Biochemist: Which surface of the target, a PD-(D/E)XK endonuclease-like domain-containing protein from Ferrovum sp., does this nanobody cover?

Target: MLTFNPERHEYRWNGQVVPSVTQVLEPLSDYSMVPVAVLERKKQIGLAVHAAIELDLKGDLDESTIHPAWEGYFHGWRKFKEQSGFVVESTEQRVFSEKYRFAGTLDLVGALHRVPALIDTKTTTVLMPTVGPQTAAYAEGIKKTRINRYALQLSPDGKYNLEPCTDKGDWATFQAALTLWYWRQKCKKQ

Starting nanobody: QVQLVESGGGSVQAGGSLRLSCAASGYISDFKRMGWFRQAPGKEREGVAALIVGFGLKYYADSVKGRFTVSLDNAKNTVYLQMNSLKPEDTALYYCAATKGDTRNPWADDEYDYWGQGTQVTVSA

Backbone model:
């Protein structure tokens, strides 16, 4: 059974820790030049935006509580929703690959112009190249390895960029990172 | 050790109002999310209302929209659930829940680390 510990951000399958997609890919990103406080603030903004998008789609959001620190990103989301014709089928879908033993939470699955699409929302200034392997891992986790994959980059000025993830090597890159993650865990238990 | 203590439950006739309180033993600002859940006899526990601390986001189940309001008072270290226009189907044991974790799923109860003991709300026809 898959369980999640929110304080630790930790998935377990039948009591054993399995990595999340983002934990697997973390070593491929270098944030060493960014102060910890800046990283934490950006993470909290991203979490608020993701929660607001989820609530907006369910009709559960109290719009009077939208915060100035992230309202621009949310306006970008609404502009995307209005302009793109994206029809949402699921949000915040928890995924688990028993075969490859990794877990995660997938932002959006739906259709763009009646074509199935998987979209990962980002509030970062720059789209990291790891977004390709990340969306490929989500596609594997839902067993739709041929689904069109996108990063939706939201900006604080209310703009958005919908970037397709088309690198055929993305899954192989994720698999390599996953192998390394498990190798590192084995070494720590020594 | 963080503890959550609910109060304000009771019996009321349909159309009435109640205000539930949830007092925290630690600083409420240390939590990332706080919410209210309820469980009626023979039913699964369900999310009712919640807020994301610090950014002020609030959200409500469809069944309570327009009738219930969640709010937070940092000075009193308390989260409230104002329940108006109560219906018999609102009868349940109401729980306060919180987490310090980074989570995004507003309604999954496995994403809350801290839970109160519950306070009973009974609405008669």
């Amino acid at each position: 059974m898959l369980t999640f510990n929110p304080e630790r951000h930790e998935y377990r399958w039948n009591g054993q820790v399995v990595p999340s997609v983002t934990q697997v890919l973390e070593p491929l990103s270098d944030y060493s030049m960014v102060p910890v406080a800046v990283l934490e603030r950006k993470k909290q903004i991203g979490l608020a935006v993701h929660a607001a998008i989820e609530l907006d789609l369910k009709g559960d959001l109290d719009e009077s509580t939208i915060h100035p620190a992230w309202e621009g990103y949310f306006h970008g989301w609404r502009k995307f929703k209005e302009q793109s014709g994206f029809v949402v089928e699921s949000t915040e879908q928890r995924v688990f690959s028993e075969k490859y033993r990794f877990a995660g939470t997938l932002d959006l699955v739906g259709a763009l112009h009646r074509v199935p699409a998987l979209i990962d929302t980002k509030t970062t200034t720059v789209l990291m190249p790891t977004v390709g392997p990340q969306t490929a891992a989500y596609a594997e986790g839902i067993k739709k390895t041929r689904i069109n994959r996108y990063a939706l980059q939201l900006s604080p000025d209310g703009k958005y960029n919908l970037e397709p993830c088309t690198d055929k090597g993305d899954w192989a890159t994720f698999q390599a990172a996953l192998t390394l993650w498990y190798w590192r865990q084995k070494c720590k238990k020594q | 050790q963080v503890q959550l203590v609910e109060s304000g439950g009771g019996s009321v006739q349909a159309g009435g109002s109640l205000r539930l309180s949830c007092a925290a033993s630690g600083y409420i600002s240390d939590f990332k999310r706080m919410g209210w859940f309820r469980q009626a006899p023979g039913k699964e526990r369900e999310g009712v209302a919640a807020l994301i601390v610090g950014f002020g986001l609030k959200y409500y189940a469809d069944s309570v929209k327009g009738r219930f309001t969640v709010s937070l008072d940092n000075a009193k270290n308390t989260v409230y659930l104002q329940m108006n226009s109560l219906k018999p189907e609102d009868t349940a044991l109401y729980y306060c829940a919180a987490t310090k974790g980074d989570t995004r799923n507003p309604w999954a109860d496995d994403e809350y680390d801290y839970w109160g003991q519950g306070t009973q709300v009974t609405v008669s026809a």

Structural biologist: CDR2 lies against the target's helix from Glu40 to Leu55 and the loop bearing Trp70. CDR3 reaches from that helix to the N-terminal segment and the strand carrying Glu92 and Arg94. Numbering is sequential, not an antibody scheme. Every structure and outcome here is computed, with no assay behind it.

Biochemist: Take Y59R in CDR2, where the tyrosine rests on the target's Leu55.

Structural biologist: Predicted binding is much weaker than for the parent sequence, meaning the best design so far. No reliable pose emerges; a charge probably suits this hydrophobic contact poorly.

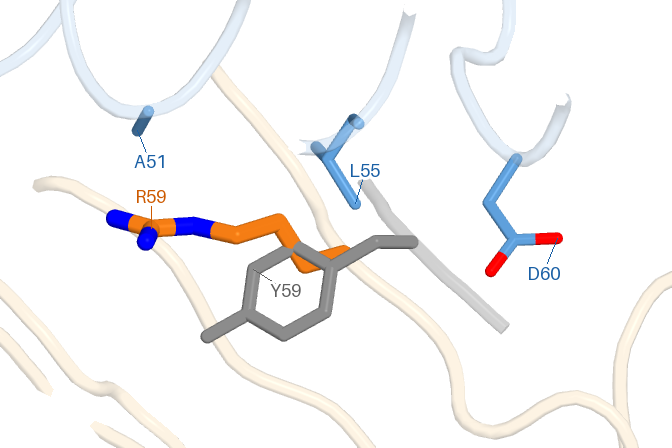
Y59R near the target's Ala51, Leu55 and Asp60, with old side chains gray, new ones orange and target residues blue. In every panel, a dashed line is a polar contact in that particular model; the description keeps to bonds found in a majority of the models.

Biochemist: What about K58Y/R104K? Lys58 hydrogen-bonds through its backbone to the target's Asp62 and Thr65. Arg104, in CDR3, touches the target's Leu47 and His50 and forms salt bridges with Glu92 and Asp107.

Structural biologist: The pair is predicted to be strongly deleterious, leaving no trustworthy pose. Lysine may not replace arginine's broad guanidinium group, but either substitution could be responsible.

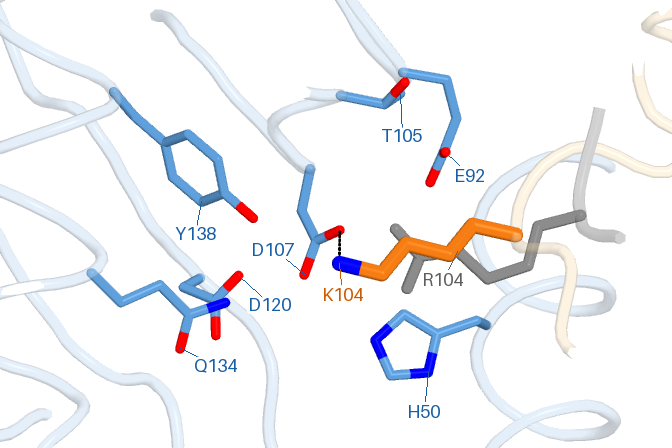
R104K with the target's His50, Glu92, Thr105 and Asp107.

Biochemist: And E111S? This CDR3 glutamate touches the target's Phe4 and pairs with Arg94.

Structural biologist: It is predicted to be neutral, so the parent sequence stays. Serine only grazes the target's Pro6, suggesting that the salt bridge contributes little overall.

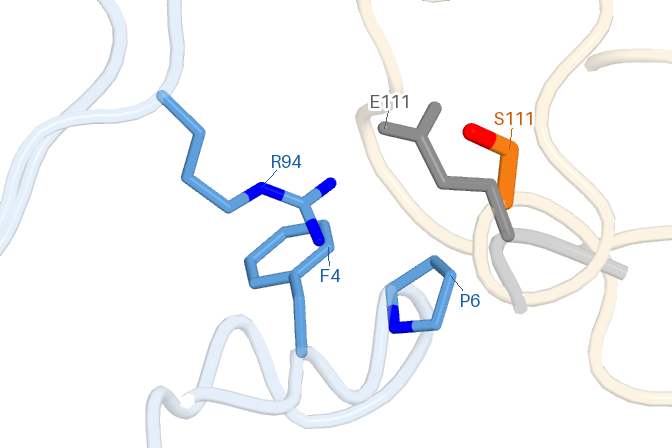
E111S with the target's Phe4, Pro6 and Arg94.

Biochemist: In CDR2, Leu57 contacts the target's Leu61 and Trp70. What does L57I do?

Structural biologist: Predicted binding is much stronger, and this mutant becomes the parent sequence. Isoleucine nestles against the target's Ala48, Ala51, Ala52 and Trp70; its branching near the backbone probably fits the surface these small alanines leave open. The backbones of binder Gly54 and Phe55 also gain hydrogen bonds to the target's His67 and Trp70, respectively.

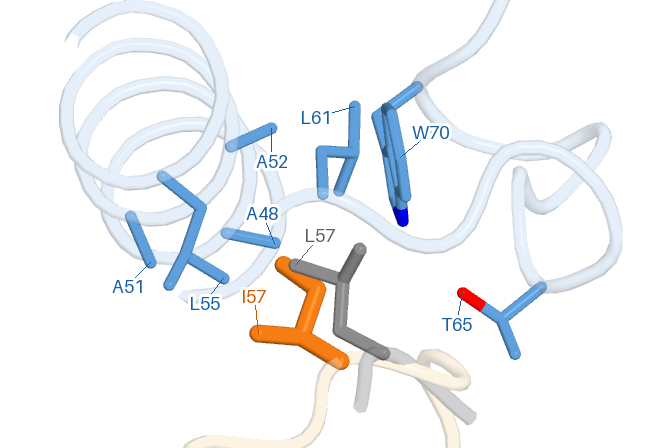
L57I with the target's Ala48, Ala51, Ala52, Leu61 and Trp70.

Biochemist: G54R/F55T changes those very residues. Gly54 has its backbone bond, and Phe55 covers the target's Gln44, Ile45, Ala48, Ala69 and Trp70.

Structural biologist: Together they are predicted to be strongly deleterious, and the binder cannot be placed reliably. Losing the ring is a plausible cause, though arginine may contribute.

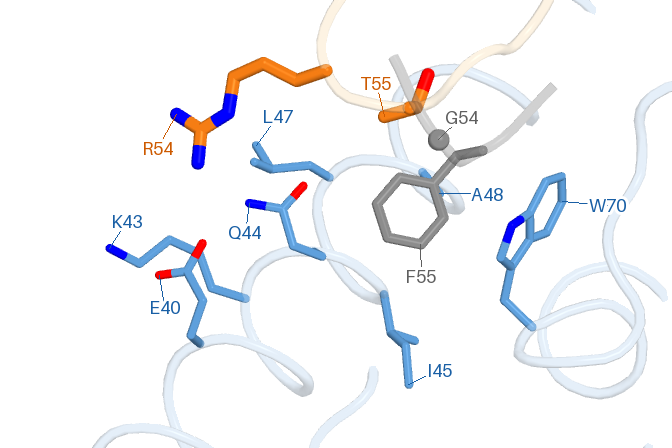
G54R/F55T with the target's Gln44, Ile45, Ala48 and Trp70.

Biochemist: How does D102L/D110E fare in CDR3? Asp102 pairs with the target's Lys43, hydrogen-bonds to Gln44 and Pro6, and touches Leu47, but sits near Glu40. Asp110 now just brushes the target's Thr3 and Phe4.

Structural biologist: It is predicted to be beneficial, and both substitutions carry forward. Leu102 lies against the target's Lys43, Gln44 and Leu47, while Glu110 hardly reaches Phe4. Nonpolar packing and less repulsion from the target's Glu40 may outweigh the lost polar contacts, including binder Lys32's salt bridge to Glu40. Neither substitution is isolated, however.

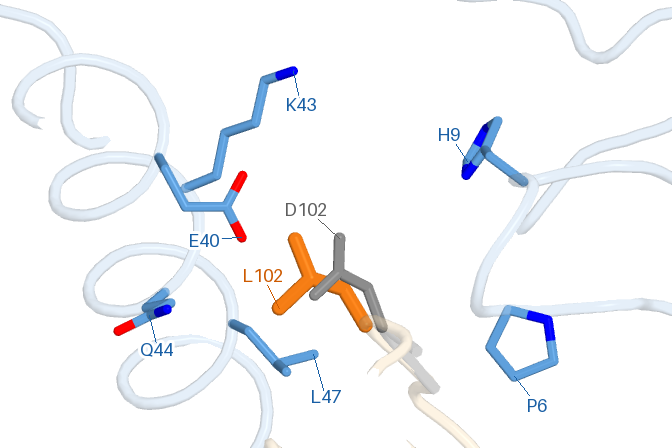
D102L with the target's Glu40, Lys43, Gln44 and Leu47.

Biochemist: Consider F55I/G101L. Phe55 now also reaches the target's Arg41, while Gly101 in CDR3 skims Pro6 and Glu7.

Structural biologist: Predicted binding is far weaker, without a dependable pose. Isoleucine may cover too little of the ring's patch, or leucine may crowd CDR3.

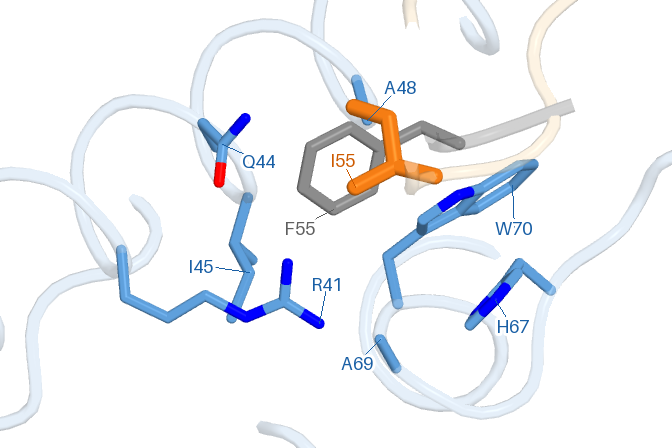
F55I with the target's Arg41, Gln44, Ile45, Ala48 and Trp70.

Biochemist: F55M/Y59M replaces that ring and the one on the target's Leu55. What happens?

Structural biologist: This mutant is predicted to be deleterious. Met59 still touches the target's Leu55, and Met55 keeps much of its patch but loses Arg41 and Ala69. Flexible chains may fill these sites less well than rings, though their effects cannot be separated.

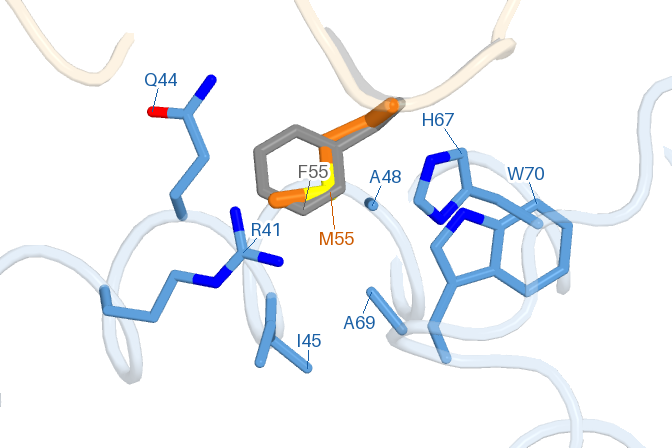
F55M with the target's Arg41, Gln44, Ala48, Ala69 and Trp70.

Biochemist: What of R104I? The arginine now touches the target's Leu47, His50 and Thr105, and still pairs with Glu92 and Asp107.

Structural biologist: Predicted binding is weaker. Isoleucine contacts the target's Phe4, Tyr11 and Thr105, which apparently cannot make up for the lost salt bridges.

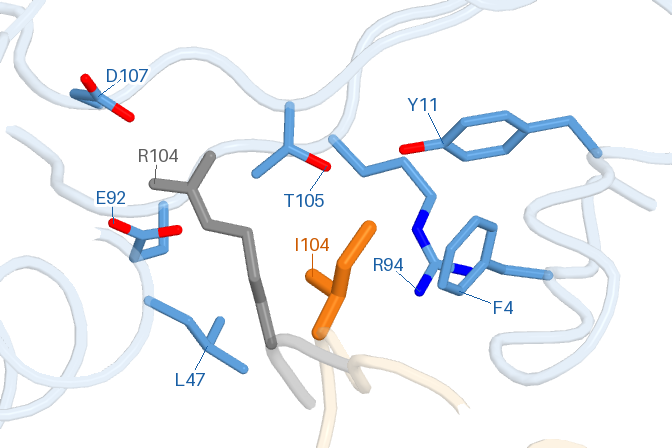
R104I with the target's Phe4, Tyr11, Glu92, Thr105 and Asp107.

Biochemist: And G54E, at the glycine whose backbone bonds to the target's His67?

Structural biologist: The predicted effect is neutral, and it is not kept. Glutamate pairs with the target's Arg41, but the backbone bond goes and binder Phe55 slips off the target's Gln44 and Ala69. Gains and losses seem to cancel.

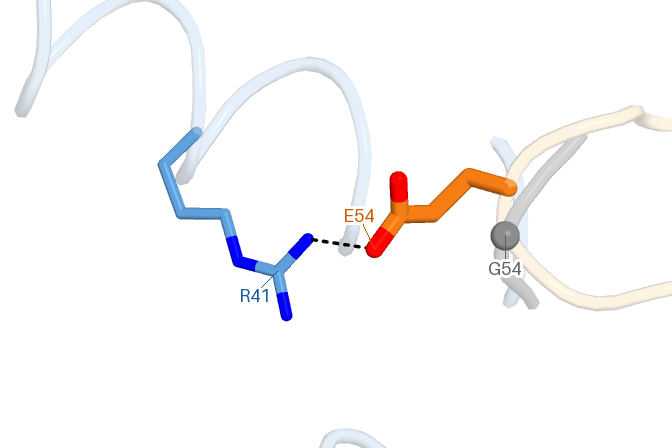
G54E with the target's Arg41.

Biochemist: Ile57 sits against the target's alanines and Trp70. How about I57R?

Structural biologist: It is predicted to be severely deleterious, with no credible pose. A long, charged side chain probably cannot settle into that nonpolar hollow.

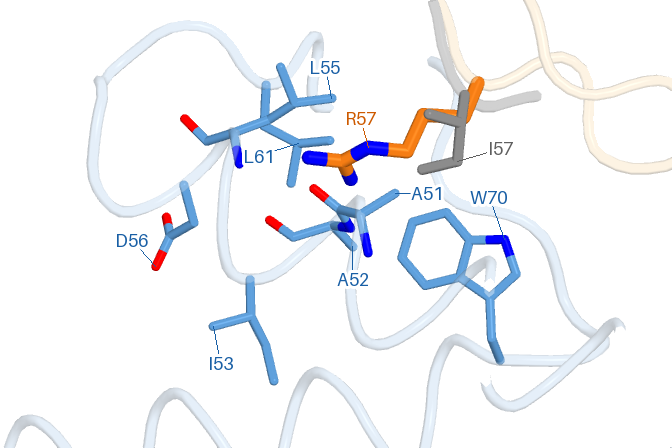
I57R laid onto the parent pose, with the target's Ala51, Ala52, Leu55 and Trp70.

Biochemist: Now K58L/E111R. Lys58 at this stage just grazes the target's Leu55; Glu111 touches Phe4 and Pro6 and pairs with Arg94.

Structural biologist: Predicted binding is much weaker. Leu58 makes only glancing contacts, while Arg111 keeps the packing but brings positive charge beside the target's Arg94. Since serine is tolerated there, repulsion is likelier to matter than the missing salt bridge, although Leu58 could contribute.

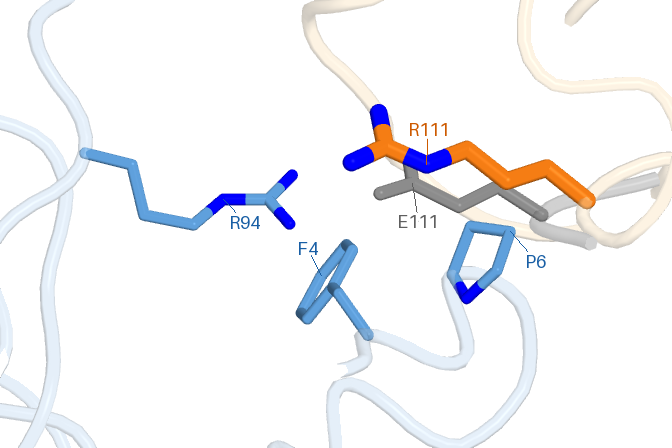
E111R with the target's Phe4, Pro6 and Arg94.

Biochemist: I57L/G101T restores leucine against the target's alanines and replaces the glycine skimming Pro6 and Glu7. What follows?

Structural biologist: The combination is predicted to be strongly deleterious. Thr101 meets the target's Pro6, but Leu57 misses Ala51, and binder Gly56 loses its backbone bond to the target's Thr65. That agrees with the earlier preference for isoleucine, without clearing threonine.

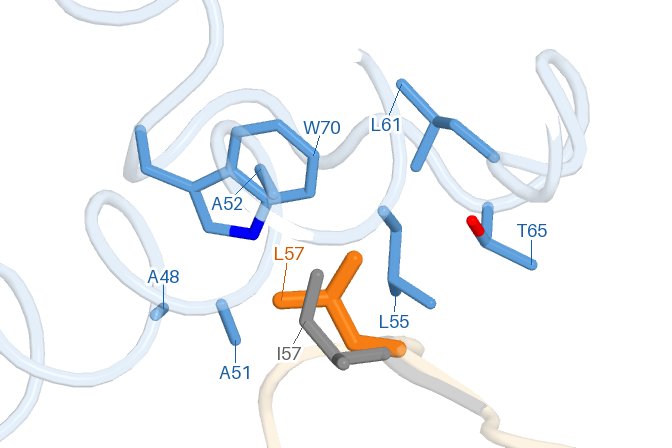
I57L with the target's Ala48, Ala51, Ala52 and Trp70.

Biochemist: What does R104M do to the arginine paired with the target's Glu92 and Asp107?

Structural biologist: It makes predicted binding far weaker. Methionine scarcely touches the target's Thr105, apparently offering neither arginine's charge pairing nor isoleucine's partial compensation through packing.

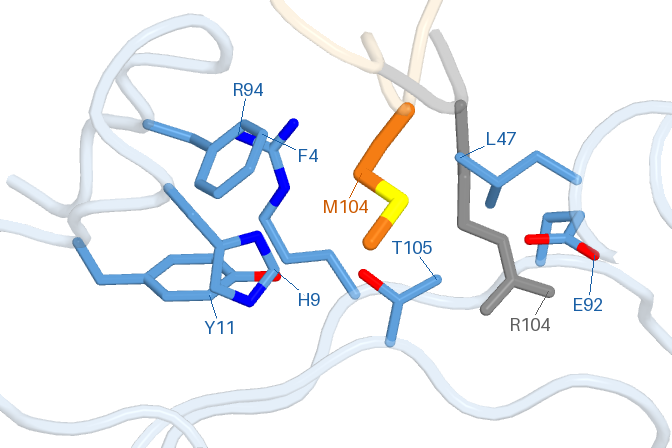
R104M with the target's Phe4, Tyr11, Leu47, Glu92 and Thr105.

Biochemist: And F55Q, at the ring spanning the target's helix and Trp70?

Structural biologist: A strongly deleterious effect is predicted. Glutamine keeps the backbone bond but contacts only the target's Ala48 and Trp70. This single substitution supports the idea that broad hydrophobic coverage matters here.

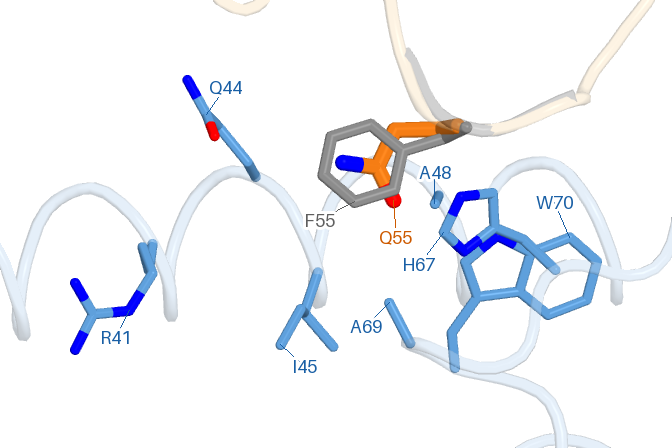
F55Q with the target's Gln44, Ile45, Ala48, Ala69 and Trp70.

Biochemist: Next door, Gly56 bonds through its backbone to the target's Thr65. What about G56K?

Structural biologist: Predicted binding is weaker. Lysine only brushes that threonine, and binder Gly54 and Phe55 lose their backbone bonds too. Glycine probably permits the loop shape these bonds require.

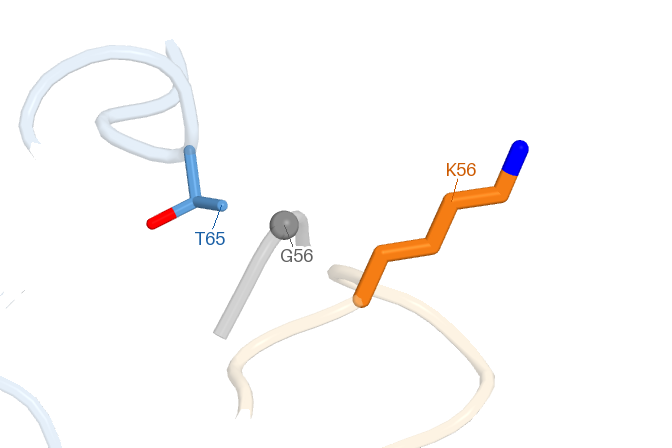
G56K with the target's Thr65.

Biochemist: Asp113 in CDR3 lies close to the target's Glu7. How does D113S compare?

Structural biologist: It is predicted to be beneficial and joins the parent sequence. Serine makes little contact, but binder Thr99 and the Lys100 backbone now hydrogen-bond to the target's Glu7. Removing a like charge probably lets the loop settle there.

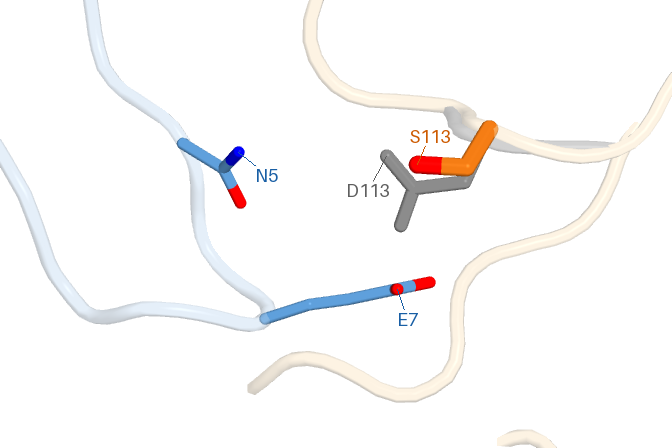
D113S with the target's Asn5 and Glu7.

Biochemist: And G54P, again at the glycine bonded to the target's His67?

Structural biologist: Predicted binding is much weaker. Proline touches the target's Gln44, but the backbone bonds from binder positions 54 to 56 disappear. Because glutamate is tolerated, proline's rigid backbone is a likelier cause than simply having a side chain.

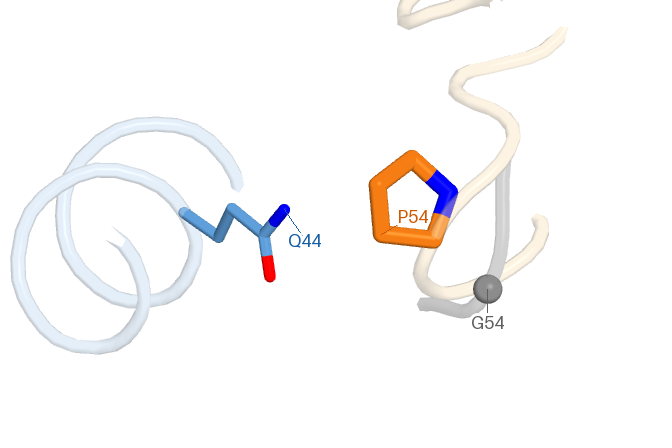
G54P with the target's Gln44.

Biochemist: Which design comes out best overall?

Structural biologist: The one carrying L57I/D102L/D110E/D113S. Its interface is confidently modelled, and predicted binding is much stronger than at the start.

Final nanobody: QVQLVESGGGSVQAGGSLRLSCAASGYISDFKRMGWFRQAPGKEREGVAALIVGFGIKYYADSVKGRFTVSLDNAKNTVYLQMNSLKPEDTALYYCAATKGLTRNPWADEEYSYWGQGTQVTVSA

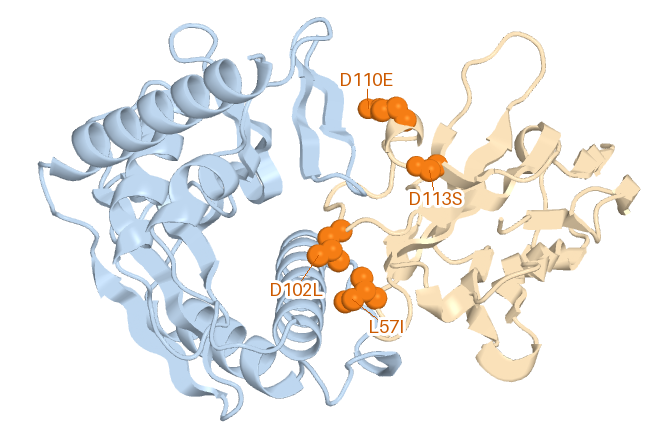
The whole final complex, with the target pale blue, the binder pale orange and side chains differing from the start as orange spheres.

Biochemist: So what does this target want from a binder?

Structural biologist: In CDR2, the predictions favor hydrophobic shape matching: Phe55 spread between the target's helix and Trp70, Ile57 against its alanines, and Tyr59 on its Leu55, with Gly56 preserving the loop's backbone bonds. In CDR3, they favor Arg104 paired with the target's Glu92 and Asp107, and an uncharged serine at 113 near its Glu7. Leu102 against the helix also looks favorable, though it appears only together with Glu110.

They disfavor arginine at binder positions 57 and 59, glutamine at 55, proline at 54, lysine at 56, uncharged replacements at 104 and, less certainly, positive charge at 111. Salt bridges are not equally valuable: those from Arg104 appear central, while adding one at 54 or removing one at 111 leaves predicted binding about the same.